The surface that the binder covers on this Bacteroidales lysozyme is largely helical, with a patch of methionine, leucine and alanine side chains bordered by charged and aromatic residues. The binder is a 74-residue miniprotein of four helices.

Target sequence: MRWLLSLVALLTVLVGNASNTGRHRSSLMALDPFERACVLIRHYETLHTPAHWPTIAYGHVVKKGEKYQKRQYSHAEADRILRKDLSTLCAYYRSYGRDSLLLACLAYNVGSGRIRNSALLKKLRSGNRDIQKEYVSFCRYKGKTRKQLYRRRLMELALFFDG

Starting binder sequence: MSEDEIIKALEKILKSKKARKIFKKILKIADGDPDEMVKKLDKIADDDDDDDEEARYFFILIVRIISKIIFGRR

This is the structural model for those sequences.
């Protein structure tokens, strides 16, 4: 009991000190959510090489009509492509409000088509916040559940889902 | 999360030895370089047993609390 009250009091003070001013610099948790998402995507996608063509940069699949070339992209170039793609996806899910970034991160990996008409979206639209099972179910690749994808879904929930 | 939900979550964390261990690990790395922090978080998540649903629950809960309460509102 006393340790609980002390910890709650300490956390309250730390939240008050960190929330509006000199945040712990460079901390992942102190980044704006969009910046945090970029860090996470770079981690899981890594910088692709020409051998991965037509996938370039941090996992961008070149589409018909785009003028990207089969070459090595720099981290700076790949970051710009990532930010454009993520921004577009956030706008696509704008009507989901506070859940738009989570859905954008998911769609970046699995494509918006796989998310369309899903149990996940139905729950979110109805205000149902119990979506962990539905969200982590997006962990299949070529018909198999992938442990790495499951872990990625958990990380996305932890960093971007607010309750 | 409501204030009541946060308080209940903190109570659960403080009563669980496993959750306190996860909390300490995450708190130690929370003030580091963002790219390195992501790597370390991913390793903490990977170290948990796949069948340990409680550890996964606490991992998510602890990251949300540290992010929302300690380092910011977003």

All structures and effects described here are computed predictions, not measurements. Mutations are always in the binder, and each variant is built on the current lead, initially the starting design.

The predicted affinity of the Ile60 to Asn variant, in helix 4, comes out far behind the current lead. Ile60 rests on the target's Leu157 and Ala158, whereas the variant has no reliable bound position. A polar amide probably suits this nonpolar spot poorly.

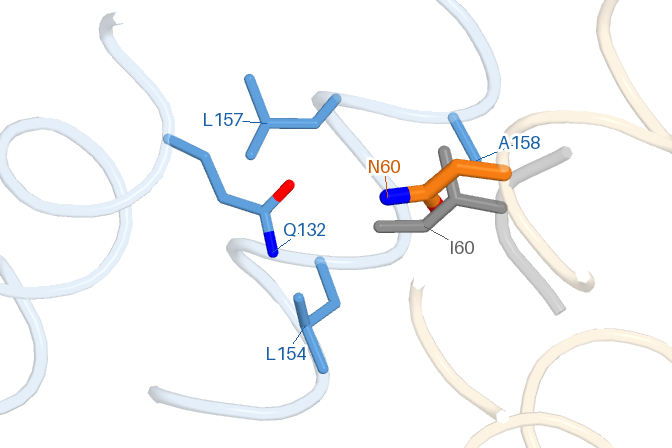
Ile60 to Asn near target Leu157 and Ala158, with the old side chain gray, the new one orange and target residues blue. Throughout, dashed lines are the polar contacts of just the one model drawn; the text follows the consensus of the predictions, so the two can differ.

Once Asp35 in helix 3 becomes Leu, affinity is expected to be much lower. The aspartate only grazes the target's Val39 and Arg42, yet the variant cannot be placed with confidence. Losing a negative charge near that arginine may matter, although such light contacts hardly explain the size of the drop.

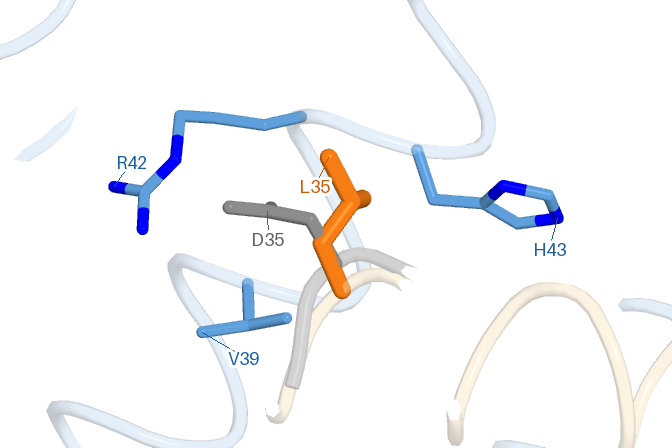
Asp35 to Leu beside target Val39, Arg42 and His43.

According to the prediction, the Val63 to Ala variant binds far worse than the current lead. From helix 4, valine packs against the target's Met29 and Ala158. With alanine the docking is uncertain, perhaps because a methyl group leaves that space underfilled.

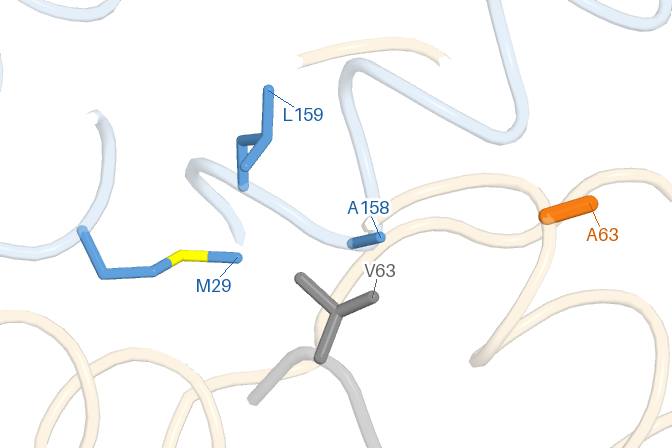
Val63 to Ala, overlaid on the earlier pose, with target Met29, Ala158 and Leu159.

For Leu41 to Gln, in helix 3, the modelled strength of binding shrinks sharply. Leucine lies against the target's Met155, and no dependable complex emerges with glutamine, suggesting that this contact also needs a nonpolar partner.

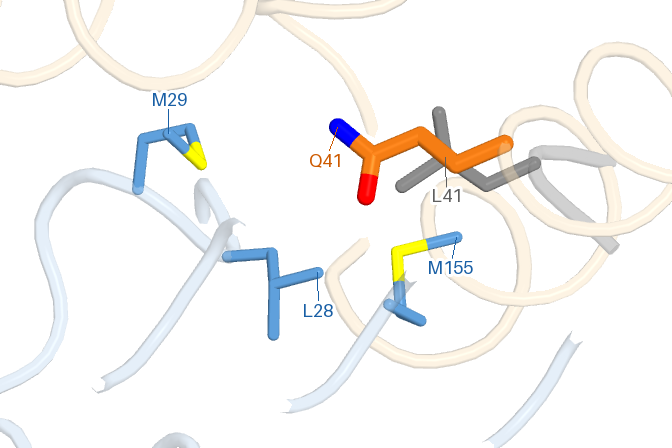
Leu41 to Gln with target Leu28, Met29 and Met155.

Set against the current lead, Arg64 to Glu in helix 4 falls far behind in computed affinity. Arginine donates a hydrogen bond to the backbone of the target's Phe161. Glutamate cannot do so and may be repelled by the target's Asp162, though the variant's placement is too uncertain to tell.

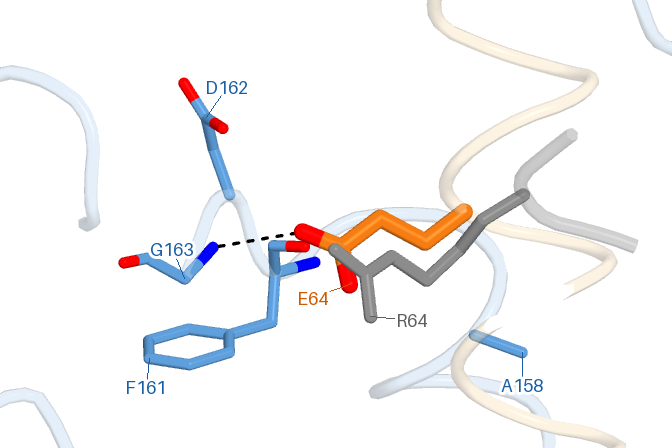
Arg64 to Glu near target Phe161 and Asp162.

With Asp35 to Trp and Asp42 to Glu together in helix 3, predicted affinity is much lower. Asp35 sits near the target's Arg42, while Asp42 hydrogen bonds to target His43 and Tyr44 and forms a salt bridge with Arg151. The variant has no convincing binding mode, and the loss cannot be assigned to either mutation.

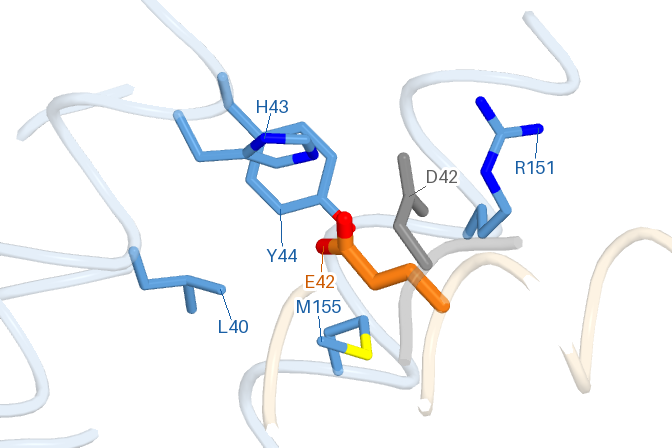
Asp42 to Glu, overlaid on the earlier pose, with target His43, Tyr44 and Arg151.

The Phe71 to Gln variant is predicted to bind better, and it becomes the current lead. Late in helix 4, the phenyl ring lies on the target's His24 and Met29, whereas glutamine only brushes Met29, Leu31 and Arg36. The binder's Ile70 gains packing on target Met29 and Ala30, so removing the ring may let its neighbor settle, although contacts with target Ser27 and Leu157 are lost elsewhere.

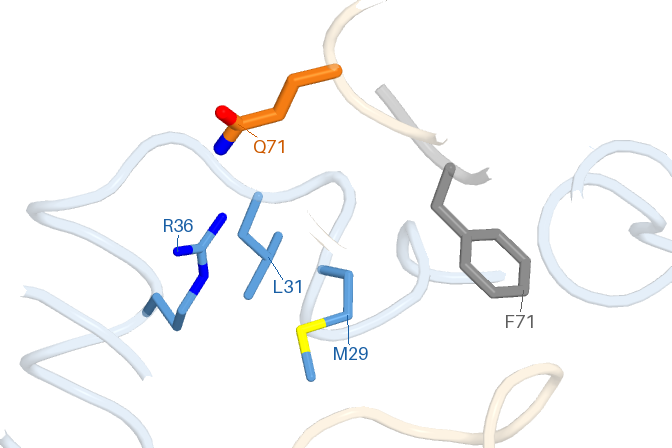
Phe71 to Gln, with the old binder overlaid on the new pose, near target Met29, Leu31 and Arg36.

For Ser67 to Ile, a turn earlier in helix 4, the computed strength of binding grows greatly, and the mutation is carried forward. Serine scarcely reaches the target's Met29 and Arg36, while isoleucine packs against both and against Leu159. The larger, nonpolar side chain appears to fill space that serine leaves open.

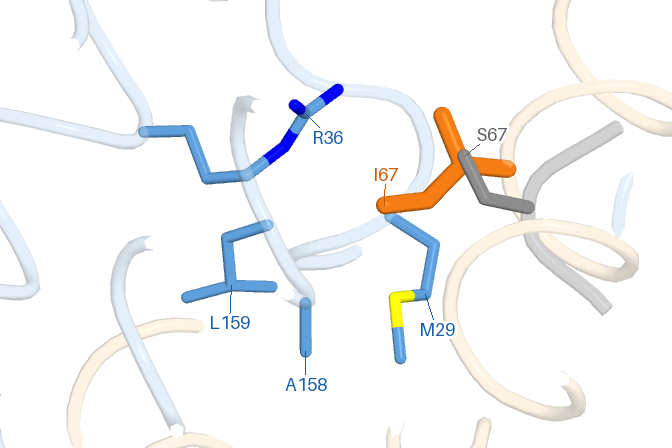
Ser67 to Ile among target Met29, Arg36 and Leu159.

The variant combining Ile67 to Val and Ile69 to Arg, both in helix 4, comes out far behind the current lead in predicted affinity. Valine keeps the target's Met29 but loses Arg36 and Leu159, while arginine meets target Val15 from a position that had no stable contact. Reduced packing by valine is a plausible cause, but the added charge may also contribute.

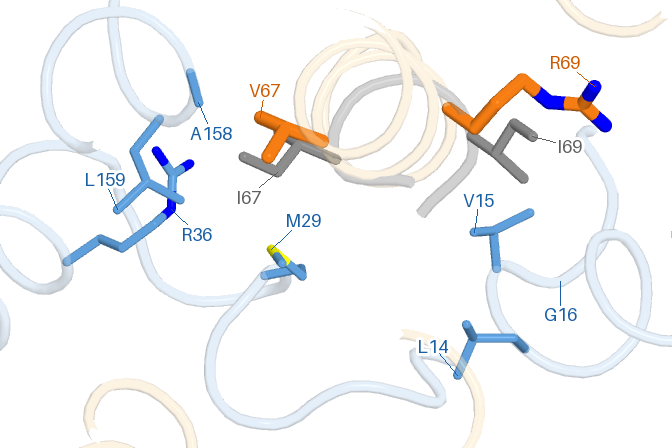
Ile67 to Val and Ile69 to Arg with target Val15, Met29, Arg36 and Leu159.

Once Ala30 to Met is in helix 2, affinity is expected to be about the same, and the current lead stays. A glancing contact with the target's Ser27 gives way to packing on Met29, but the binder's Arg64 loses its hold on target Ala158. These changes may offset each other.

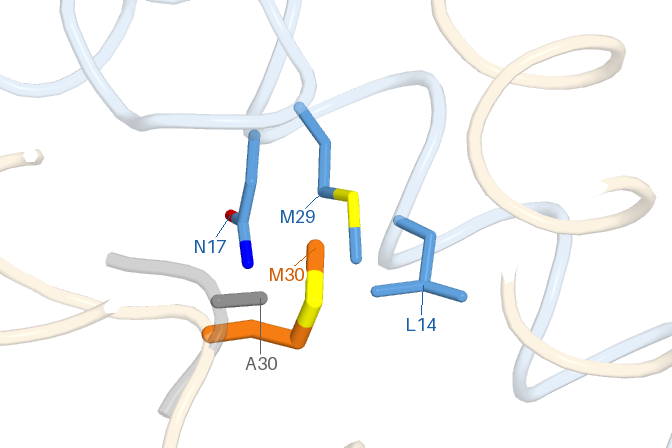
Ala30 to Met near target Leu14, Asn17 and Met29.

According to the prediction, the Asp42 to Gln variant binds worse than the current lead. Glutamine retains the hydrogen bond to the target's Tyr44 but loses both the bond to His43 and the salt bridge with Arg151. This polar cluster seems to prefer a short, negatively charged side chain.

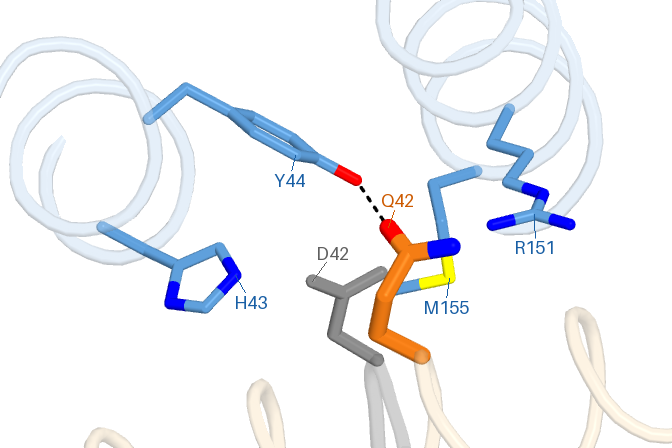
Asp42 to Gln with target His43, Tyr44 and Arg151.

For Asp35 to Glu, the modelled strength of binding persists, and the mutation is not kept. Either acid forms a salt bridge with the target's Arg42. Taken with the leucine variant, this suggests that charge matters more here than length.

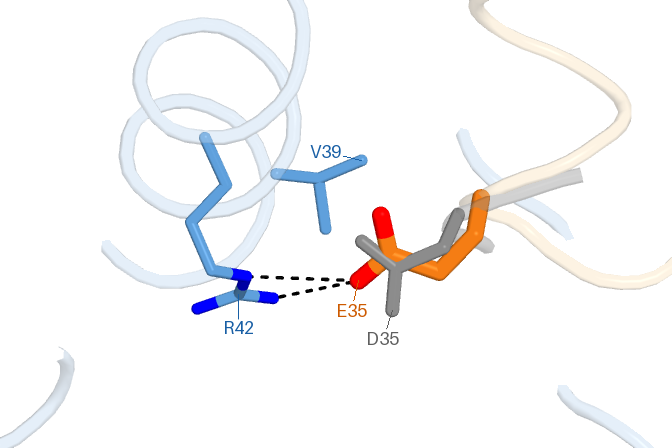
Asp35 to Glu beside target Val39 and Arg42.

The predicted affinity of Ile70 to Leu, in helix 4, comes out about even with the current lead, which is retained. Both isomers cover the target's Met29 and Ala30, so this contact apparently tolerates either branching pattern.

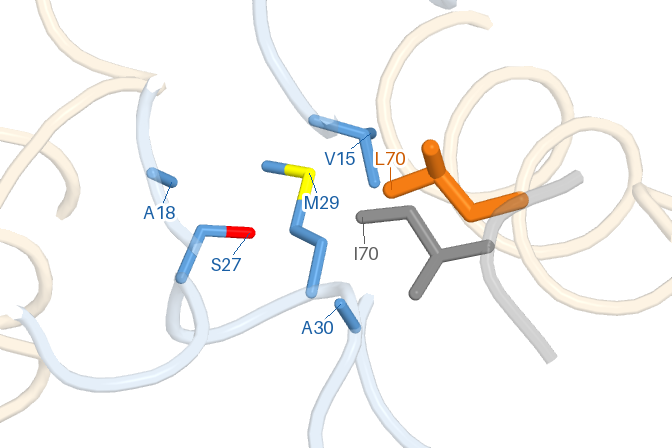
Ile70 to Leu with target Met29 and Ala30.

With Pro34 to Tyr and Asp46 to Tyr at opposite ends of helix 3, computed affinity is lower. Tyr34 touches the same target residues as proline, including Leu28, Leu31 and Val39, while Tyr46 stays against target Arg151 without the salt bridge. The lost charge pair may be responsible, but the binder also shifts, and neither mutation is tested alone.

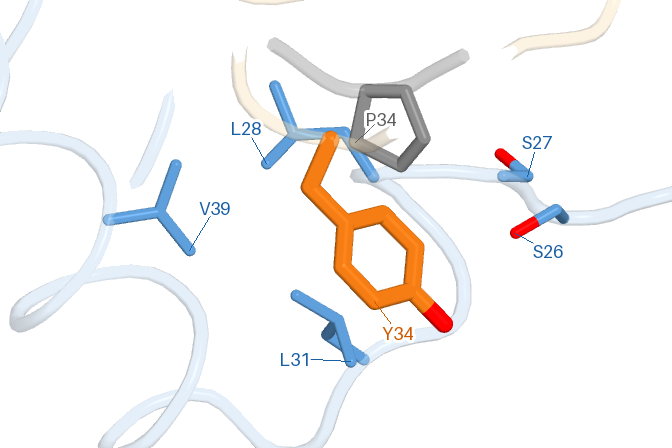
Pro34 to Tyr near target Leu28, Leu31 and Val39.

The Phe58 to Tyr variant is predicted to bind much as the current lead does, and it is set aside. Neither ring makes a lasting contact with the target from this helix 4 position, which probably explains why the hydroxyl matters little.

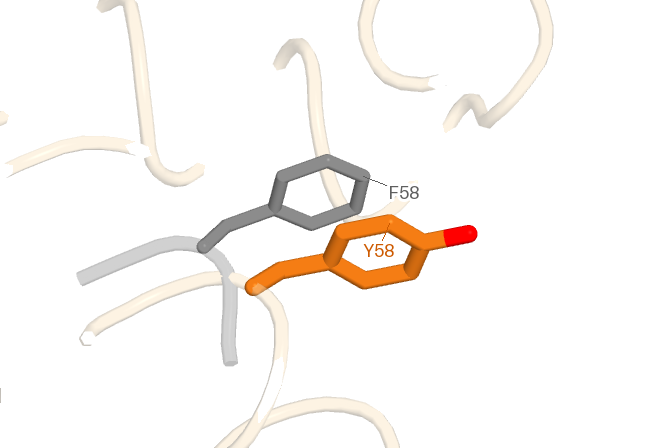
Phe58 to Tyr, with no target residue close enough to be drawn.

For Arg64 to Tyr, the expected strength of binding shrinks greatly. In the current lead, arginine hydrogen bonds to the target backbone at Ala158, Leu159 and Phe161 and forms a salt bridge with Asp162. Tyrosine only packs against and hydrogen bonds to that aspartate. Like glutamate, it lacks the positive charge and multiple donors that seem to suit this end of the target's helix.

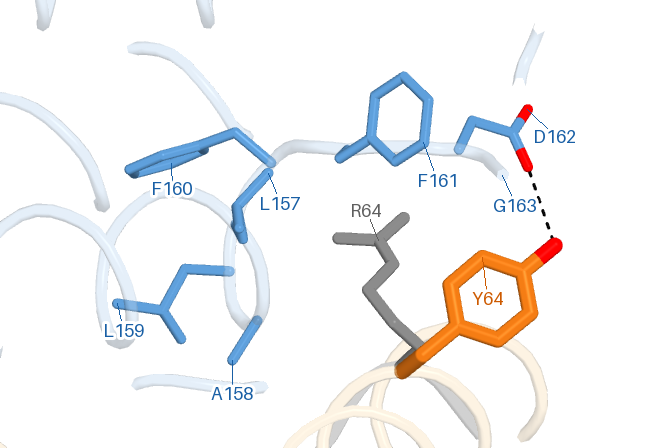
Arg64 to Tyr with target Ala158, Leu159, Phe161 and Asp162.

The variant pairing Gly32 to Asp, in a loop, with Ala45 to Leu, in helix 3, comes out ahead in predicted affinity, and both mutations are kept. Glycine skims the target's Arg25 and Ser27, whereas aspartate has no consistent partner. Leucine extends alanine's contact with target Arg151 to Leu154. That added packing may explain the gain, though the two mutations are not separated.

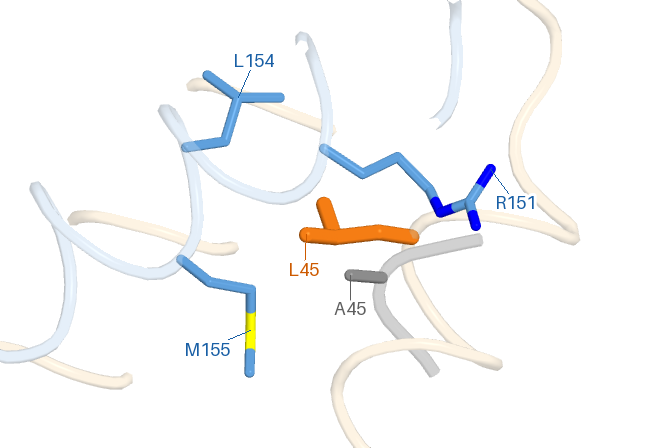
Ala45 to Leu with target Arg151, Leu154 and Met155.

The best design therefore carries Gly32 to Asp, Ala45 to Leu, Ser67 to Ile and Phe71 to Gln, and is predicted to bind far better than the start. In its confidently modelled interface, Gln71 hydrogen bonds to the target backbone at Met29 and Leu31.

Final binder sequence: MSEDEIIKALEKILKSKKARKIFKKILKIADDDPDEMVKKLDKILDDDDDDDEEARYFFILIVRIIIKIIQGRR

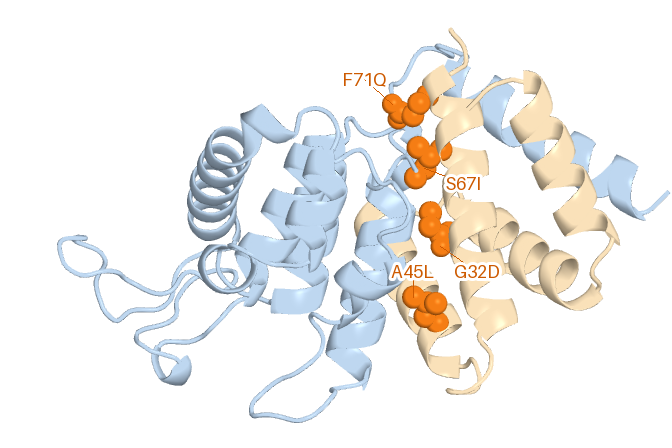
The final complex, with the target pale blue, the binder pale orange and side chains that differ from the start as orange spheres.

Against this target, the predictions favor a nonpolar face on binder helices 3 and 4 that covers the target's Met29, Met155, Ala158 and Leu159. Binder Leu41, Ile60, Val63 and Ile67 carry this face, with Ile or Leu at position 70. They also favor Gln over Phe at 71, and Leu45 together with Asp32.

Around that face, the predictions favor complementary charges on the binder: Asp or Glu at 35 for target Arg42, Asp at 42 for target His43, Tyr44 and Arg151, Arg at 64 for the target's backbone and Asp162, and possibly Asp at 46. They disfavor making the central nonpolar side chains smaller or polar, and neutralizing or reversing these surrounding charges.